# Side-chain swaps in a minibinder for DNA polymerase III subunit chi

The target was DNA polymerase III subunit chi from Alteromonadaceae.

Target sequence: MPIVTFYQLDNNSQDAKQDILKACSYLLLETVKKRKWAAVLCIDKQQAEGVDEFVWQHPVDSFIPHNLVGEGPKQGTPAEITWLGQALNSRHTLINLSQTMIENHRQYQHIIDFVPVEETQKQQARERYKQYKLAGCNMQFTPANQINESN

Starting minibinder sequence: MTLEELIQKAAKGFAKAFPDYSPQEDIAEYLLKFYLHILKRTGSEEEAYEEFERYVKNFLSLFGIKLNN

Backbone model:
């Protein structure tokens, strides 16, 4: 059964979208350091293009080989960014930015999700947490500010 | 070293880091795209080369690989 980690976004965040992008970039780097492959699942193409552009420059002084689905080397890169309705290739790690339940969660060793600050989205994230727990996944819940000791 | 030489050495190092992965030629093509992204942002071939080299060296060092191999 996969490990499923939910990162709690900070209620005092000045830019929740930026916080998610920073977290995603650090988690991708850590995954690639372990020689594991990751997928990032976005809501739509616009979000996926935003993640792709952000990861070109972040984390600072780091390089993460990555590609949007349909681009990049023939066999892909360690970090493939896709969106709902597009191909989602099986990887060790899935970073779920889509705010939807991952129905085929058993295909992953690690699923990463987020708990946003907006109340409706927060409750939906807690429902996903409950569903993974009922499915027998190994649950983790931690503040997002612990991913990278930011200054 | 020329940009082409740097890209080929980096692609070889990348293939060592991920041996069950894309052919070296495909990795080299991807690395050229990465350099071009840096060039577009910096507007300077000299700065783009230095930044590209630094990023690739830093990445390969995570796996114990040096470009001079």
């Amino acid at each position: 059964m996969p490990i499923v980690t939910f990162y709690q976004l900070d209620n005092n965040s000045q830019d929740a979208k930026q916080d998610i992008l920073k977290a995603c970039s650090y988690l991708l780097l850590e995954t690639v350091k372990k020689r594991k492959w990751a997928a990032v699942l976005c809501i739509d193409k616009q979000q996926a293009e935003g993640v792709d552009e952000f990861v070109w420059q972040h984390p600072v002084d780091s390089f993460i080989p990555h590609n949007l689905v349909g681009e990049g080397p023939k066999q892909g890169t360690p970090a493939e960014i896709t969106w709902l309705g597009q191909a989602l290739n099986s990887r060790h790690t899935l970073i779920n930015l889509s705010q939807t339940m991952i129905e085929n969660h058993r295909q992953y060793q690690h699923i990463i999700d987020f708990v946003p600050v907006e109340e409706t989205q927060k409750q939906q994230a807690r429902e996903r947490y409950k569903q993974y727990k009922l499915a027998g996944c190994n649950m983790q819940f931690t503040p997002a500010n612990q991913i990278n000791e930011s200054n | 070293m020329t940009l082409e030489e740097l890209i080929q050495k980096a692609a070889k190092g990348f293939a060592k880091a991920f041996p069950d992965y894309s052919p070296q030629e495909d990795i080299a093509e991807y690395l050229l795209k990465f350099y071009l992204h840096i060039l577009k942002r910096t507007g300077s071939e000299e700065e783009a080369y230095e930044e590209f080299e630094r990023y690739v060296k830093n990445f390969l060092s995570l796996f114990g690989i040096k470009l001079n191999n």

All the structures and binding effects described here were predicted by computer, not measured in the lab.

## Y55R

The first mutant replaced tyrosine with arginine in the binder's third helix, where Y55 had rested against the target's D61.

Predicted binding was far stronger than for the starting design. R55 lay along target loop residues V60, D61 and S62 and hydrogen-bonded to the backbone of the target's W56 and S62. Arginine's long side chain ends in a broad group of hydrogen-bond donors, which probably suited these backbone oxygens, with the acidic D61 nearby to complement its charge. This mutant became the current lead.

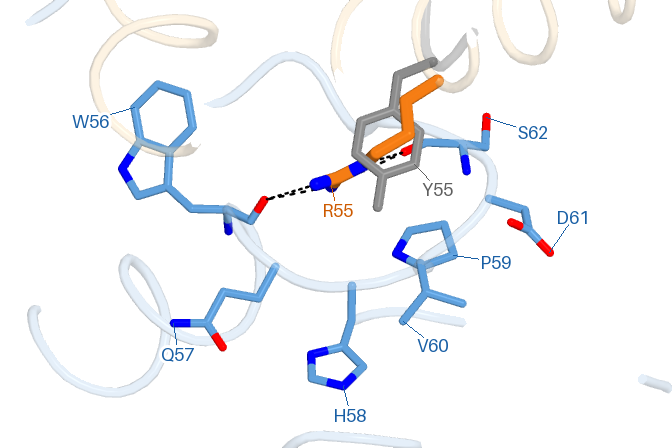
Y55R beside target residues W56 through S62, with the old side chain in gray, the new one in orange and the target's residues in blue. Dashes in these pictures mark polar contacts in a single prediction; the text follows the consensus of the predictions, so the two can differ.

## H37K and F63Y

Two binder swaps came together. H37, in helix 2, had touched and hydrogen-bonded to the target's W56, while F63, in helix 3, had sat against the target's V32, K33 and R35.

Predicted binding was essentially unchanged, so neither swap was kept. K37 still met W56 but lacked the hydrogen bond. Y63 stayed against K33 and R35 and traded its packing with V32 for a hydrogen bond to that residue's backbone. Both swaps may have been harmless, or their effects may have cancelled.

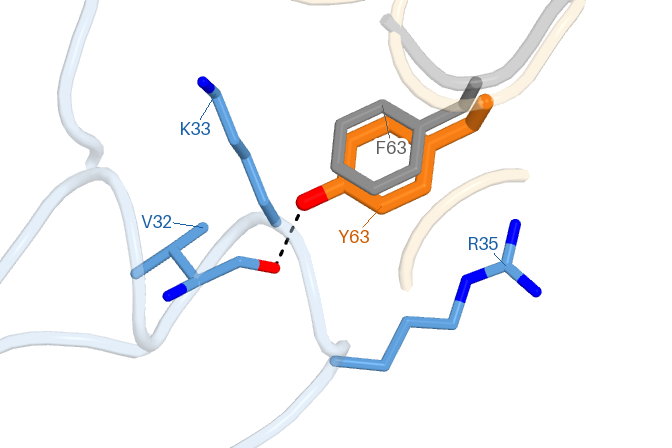
F63Y with target residues V32, K33 and R35.

## D26P

D26, in the binder's second helix, had only grazed the target's P73 and K74. This mutant put proline in its place.

The swap reduced predicted binding and was dropped. P26 made glancing contact with P73, and the binder's R41 gained a hydrogen bond to the target's Q57, so the contacts did not explain the decline. Proline restricts the backbone and has no amide hydrogen, which may have been awkward in this part of the helix.

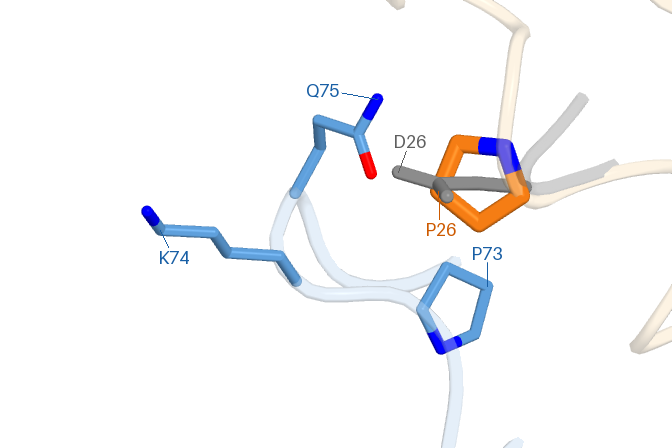
D26P near the target's P73, K74 and Q75.

## P23I

In the loop between the binder's first two helices, isoleucine replaced P23, which had made no consistent contact with the target.

Predicted binding stayed about the same, and the current lead stood. I23 just brushed the target's Q75. A hydrophobic side chain generally helps when it has a surface to bury against, and this one apparently found little.

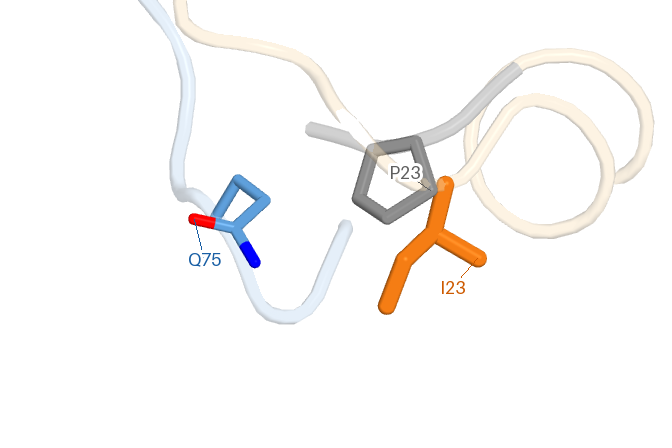
P23I alongside the target's Q75.

## S22G and E25D

This mutant changed binder loop residue S22 to glycine and shortened E25, in helix 2, to aspartate. S22 had hydrogen-bonded to the backbone of the target's Q75, whereas E25 had no regular partner on the target.

Together, the swaps improved predicted binding. The contacts offered no clear reason: G22 only skimmed Q75, D25 stayed out of the interface, and the binder's F14, F18 and Y21 each lost some packing. Glycine may have let the loop adopt a more comfortable shape, but neither swap was tested alone, so neither could take the credit. Both were carried into the current lead.

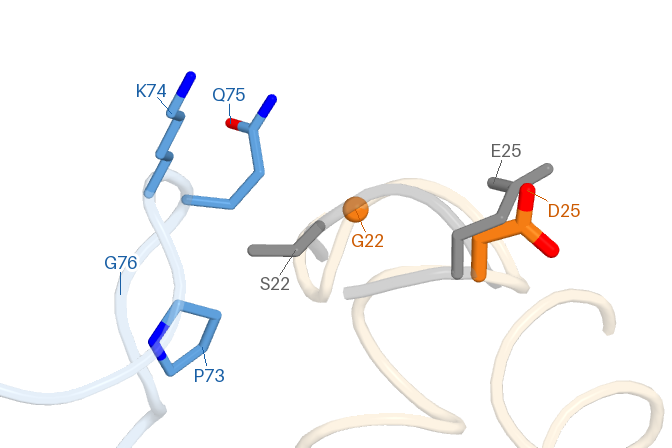
S22G and E25D with the target's P73, K74, Q75 and G76.

## R55Y

Binder position 55 then went back to tyrosine. In the current lead, R55 had run alongside the target's V60, D61 and S62 and hydrogen-bonded to the target backbone at W56, P59 and S62.

Predicted binding became far weaker. Y55 retained only the contact with D61, and the binder's neighboring R54 lost a hydrogen bond to the backbone of V60. The rigid, neutral ring evidently could not engage this loop as arginine did, in agreement with the first mutant. R55 was retained.

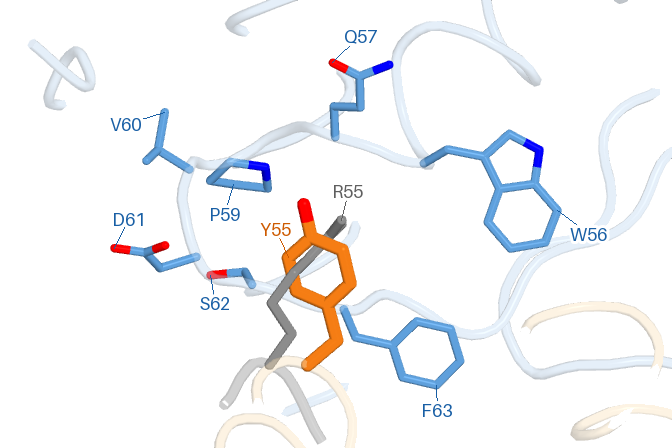
R55Y among target residues including W56, P59, V60, D61 and S62.

## F18L

Leucine took the place of F18, a binder loop residue whose ring had leaned against the target's R35.

The result was weaker predicted binding, and F18 stayed. L18 touched the target's V32 instead of R35. Elsewhere, the binder's Y21 lost contact with target W37, and the binder's H37 lost its hydrogen bond to target W56. Leucine is also hydrophobic, but its smaller, branched shape probably filled this space less well than a flat ring.

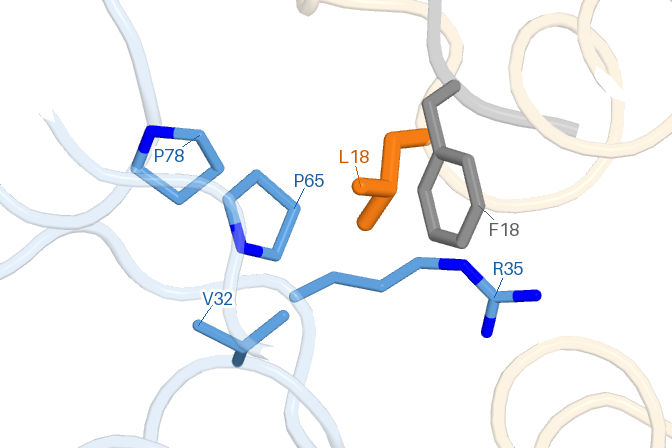
F18L with the target's V32, R35, P65 and P78.

## F63R

The binder's F63, which had contacted the target's V32, K33 and R35, was swapped for arginine.

Predicted binding was sharply reduced. R63 still touched R35, bringing like charges close together, and it no longer reached V32 or K33. The hydrogen bond from R35 to the backbone of the binder's A17 also disappeared. Repulsion from this positively charged patch was the likely cause, and the mutant was set aside.

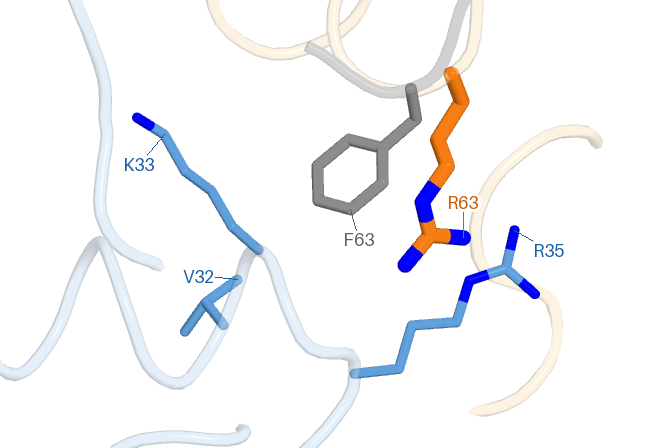
F63R next to target residues V32, K33 and R35.

## Y21M

Binder loop residue Y21 had nestled against the target's W37, P65 and P78. Here it became methionine.

This swap strengthened predicted binding and joined the current lead. M21 kept those partners and added the target's T77. Nearby, the binder's F14 regained contact with target P65, and the binder's F18 with target V32 and P78. A flexible, nonpolar methionine may have fitted between the tryptophan and prolines better than tyrosine, letting its neighbors settle in as well.

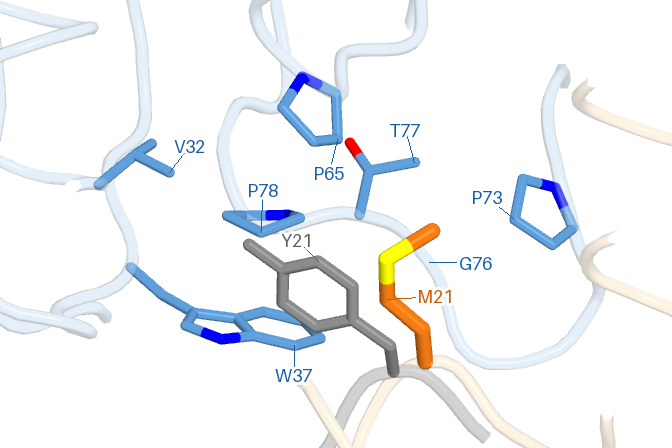
Y21M amid target residues including W37, P65, T77 and P78.

## H37Y

In helix 2 of the binder, tyrosine replaced H37, which had lain against the target's W56 and hydrogen-bonded to it.

There was little change in predicted binding. Y37 touched the target's E53, W56 and Q57 and formed hydrogen bonds to E53 and Q57, giving up the one to W56. Polar groups must shed water to pair with each other, which may be why the broader contact brought no net gain. The current lead kept H37.

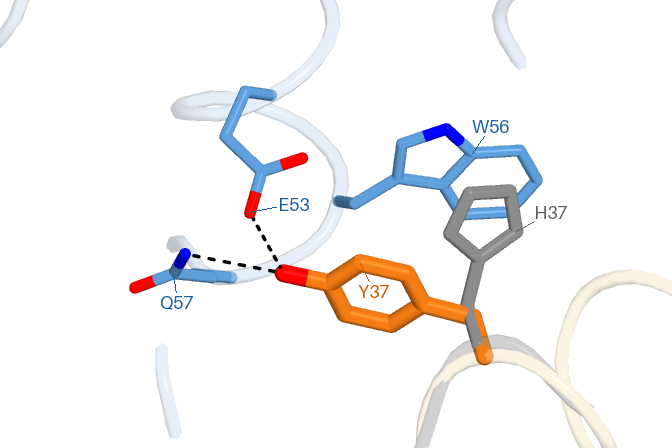
H37Y with the target's E53, W56 and Q57.

## R55K

This mutant exchanged the binder's R55 for lysine. The arginine had contacted the target's Q57, V60, D61 and S62 while hydrogen-bonding to the target backbone at W56 and S62.

Predicted binding was reduced, so R55 remained. K55 touched V60 and S62 and bonded to the backbone of Q57, but it lost arginine's hydrogen bonds and the contact with D61. Since both side chains are positive, charge alone seemed insufficient. Arginine's reach and flat spread of donors probably mattered too.

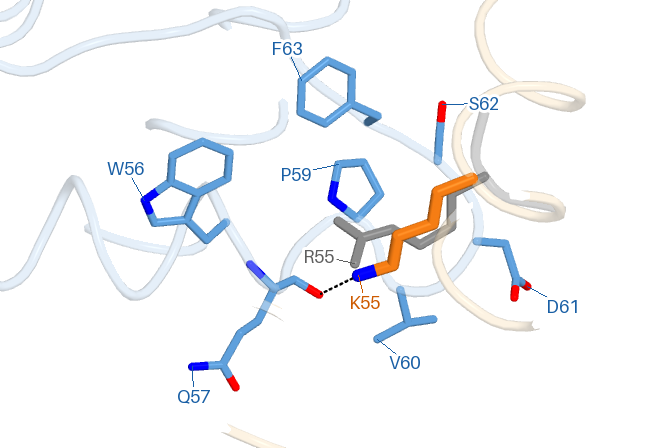
R55K beside target residues including W56, Q57, V60, D61 and S62.

## A17W

A17, in the binder's first helix, had hydrogen-bonded through its backbone to the target's R35. It was swapped for tryptophan.

Predicted binding came out weaker, and the swap was discarded. W17 preserved the backbone bond and added packing against R35, while the binder's F63 lost touch with the target's V32. The bulky ring may have disturbed the fit nearby, although the contacts gave only a hint of that.

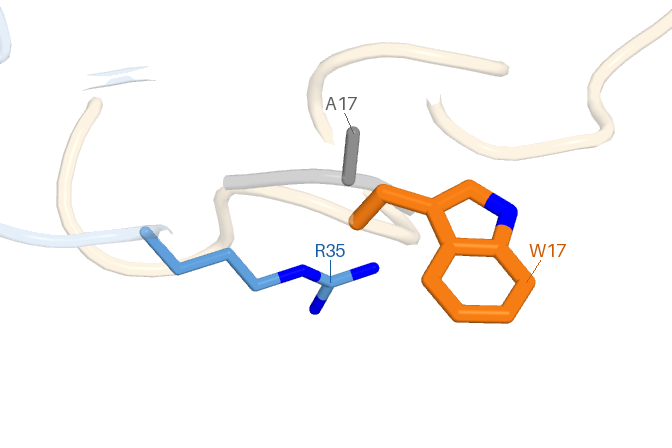
A17W next to the target's R35.

## Y30F

Changing the binder's Y30 to phenylalanine removed just a hydroxyl group. From helix 2, the tyrosine had touched the target's W56, F63, P65, P73 and T77 and hydrogen-bonded to the backbone of target H66.

The mutant had weaker predicted binding than the current lead and was not kept. F30 held on to all the ring's neighbors and touched H66, but could not form the hydrogen bond. With the packing preserved, that missing bond was the likeliest explanation.

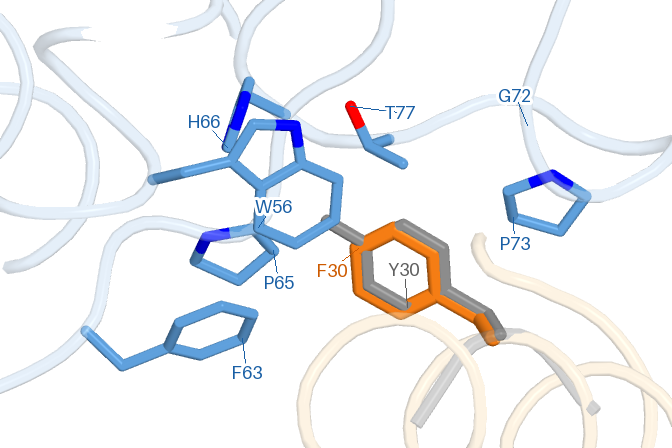
Y30F among the target's W56, F63, P65, H66, G72, P73 and T77.

## F34I

One turn along the same binder helix, isoleucine replaced F34, which had sat against the target's W56 and F63.

Predicted binding was greatly reduced. I34 still reached both aromatic residues, but the binder's Y30 lost contact with W56 and its R55 lost the hydrogen bond to that residue's backbone, bonding to target V60 instead. The binder's M21 also parted from target P65. The shorter, branched side chain probably fitted the target's rings poorly and unsettled the surrounding interface. F34 stayed in place.

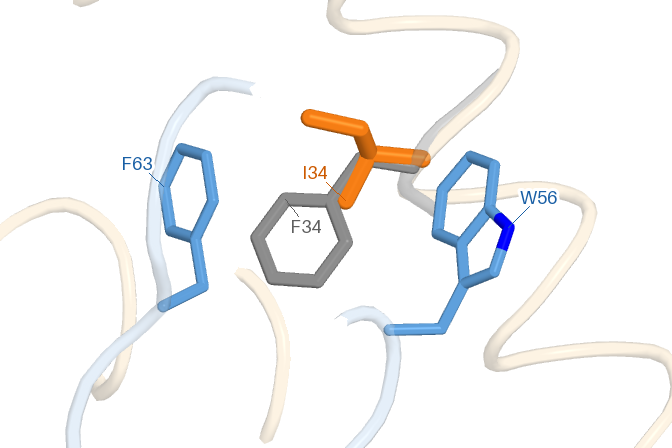
F34I with the target's W56 and F63.

## F63Q

Glutamine was next at binder position 63, where phenylalanine had lain across the target's V32, K33 and R35.

This left predicted binding roughly unchanged, and the current lead kept its phenylalanine. Q63 hydrogen-bonded to the backbone of K33 and used both its side chain and its backbone to bond with R35, which let go of the binder's A17. These polar contacts plausibly made up for the lost packing. The result also suggested that F63R had suffered more from its charge than from the absence of a ring.

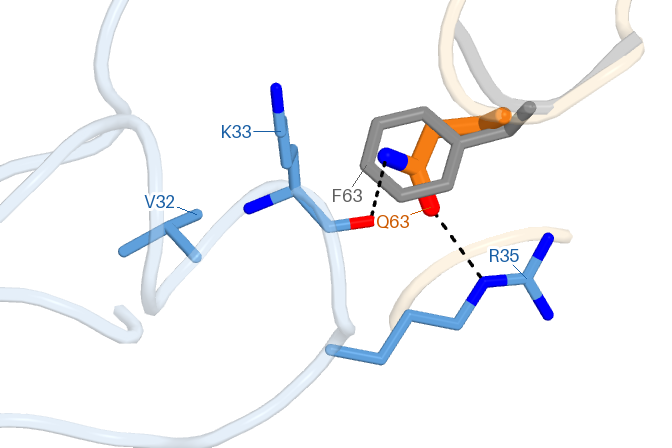
F63Q beside the target's V32, K33 and R35.

## Y30Q

The binder's Y30 was also swapped for glutamine. Its ring had contacted the target's W56, F63, P65, P73 and T77, and its hydroxyl had bonded to the target backbone at H66.

Predicted binding weakened, so tyrosine was retained. Q30 preserved the bond to H66, but only P73 remained of the packing partners. This complemented Y30F: one mutant kept the packing, the other kept the hydrogen bond, and both fell short. The site appeared to reward tyrosine for supplying both at once.

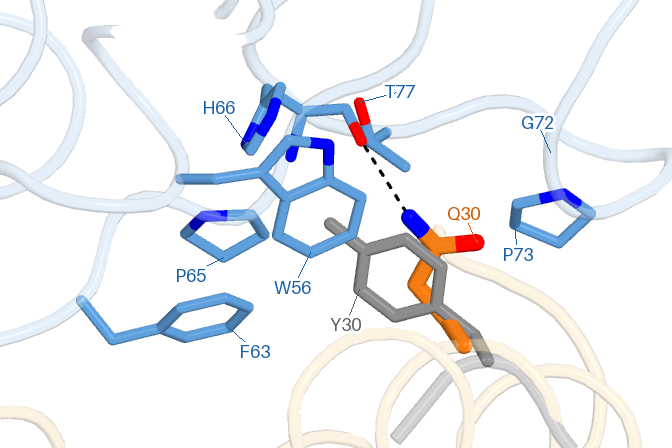
Y30Q with target residues including W56, F63, P65, H66, P73 and T77.

## D20L

Leucine replaced D20, a binder loop residue that had touched the target's W37.

Predicted binding hardly moved, and the swap was not carried forward. L20 met the same tryptophan and found no new partners, suggesting that this contact depended little on either negative charge or hydrophobicity.

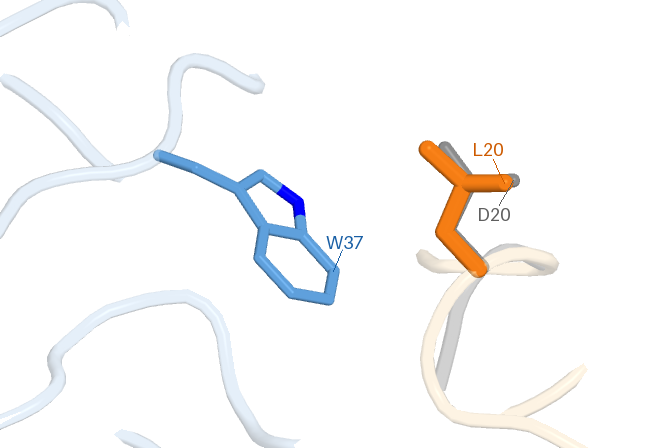
D20L alongside the target's W37.

## Y21M, S22G, E25D and Y55R together

The best design of the series carried these four swaps. Its predicted binding was far stronger than that of the starting design, and its interface was modelled with confidence.

Final minibinder sequence: MTLEELIQKAAKGFAKAFPDMGPQDDIAEYLLKFYLHILKRTGSEEEAYEEFERRVKNFLSLFGIKLNN

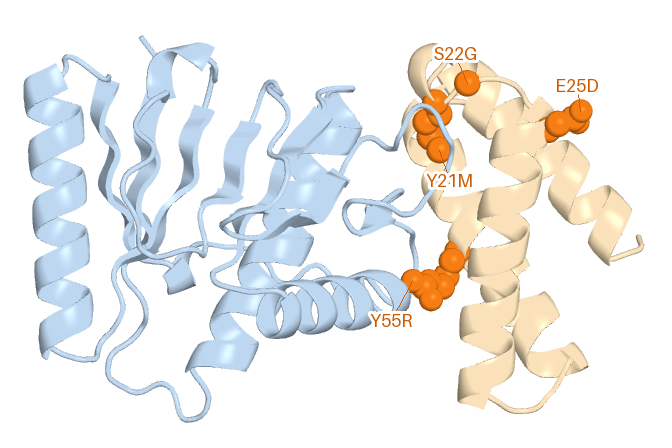
The whole final complex, with the target in pale blue, the binder in pale orange and the side chains that differ from the start as orange spheres.

## What this target wants from a binder

The predictions favored an aromatic center facing the target's W56, F63 and P65. At binder position 34, phenylalanine did far better than isoleucine. At position 30, the preference was for tyrosine, whose ring covered that surface while its hydroxyl reached the backbone of target H66. Beside this center, arginine at binder position 55 bonded to the target backbone at W56 and S62, outperforming lysine and, by a wide margin, tyrosine.

In the binder's loop, the models preferred phenylalanine to leucine at position 18, and methionine to tyrosine at position 21, against the target's W37, P65, T77 and P78. The binder's G22 and D25 were favored as a pair, for unclear reasons. Binder positions 20, 23 and 37 tolerated the swaps tried, and position 63 accepted either an aromatic ring or a neutral, hydrogen-bonding glutamine.

The predictions argued against a positive charge at binder position 63, near the target's K33 and R35, as well as tryptophan at position 17 and proline at position 26. Added contacts alone did not guarantee stronger predicted binding. The favored design combined well-fitted hydrophobic side chains with hydrogen bonds to the target's backbone.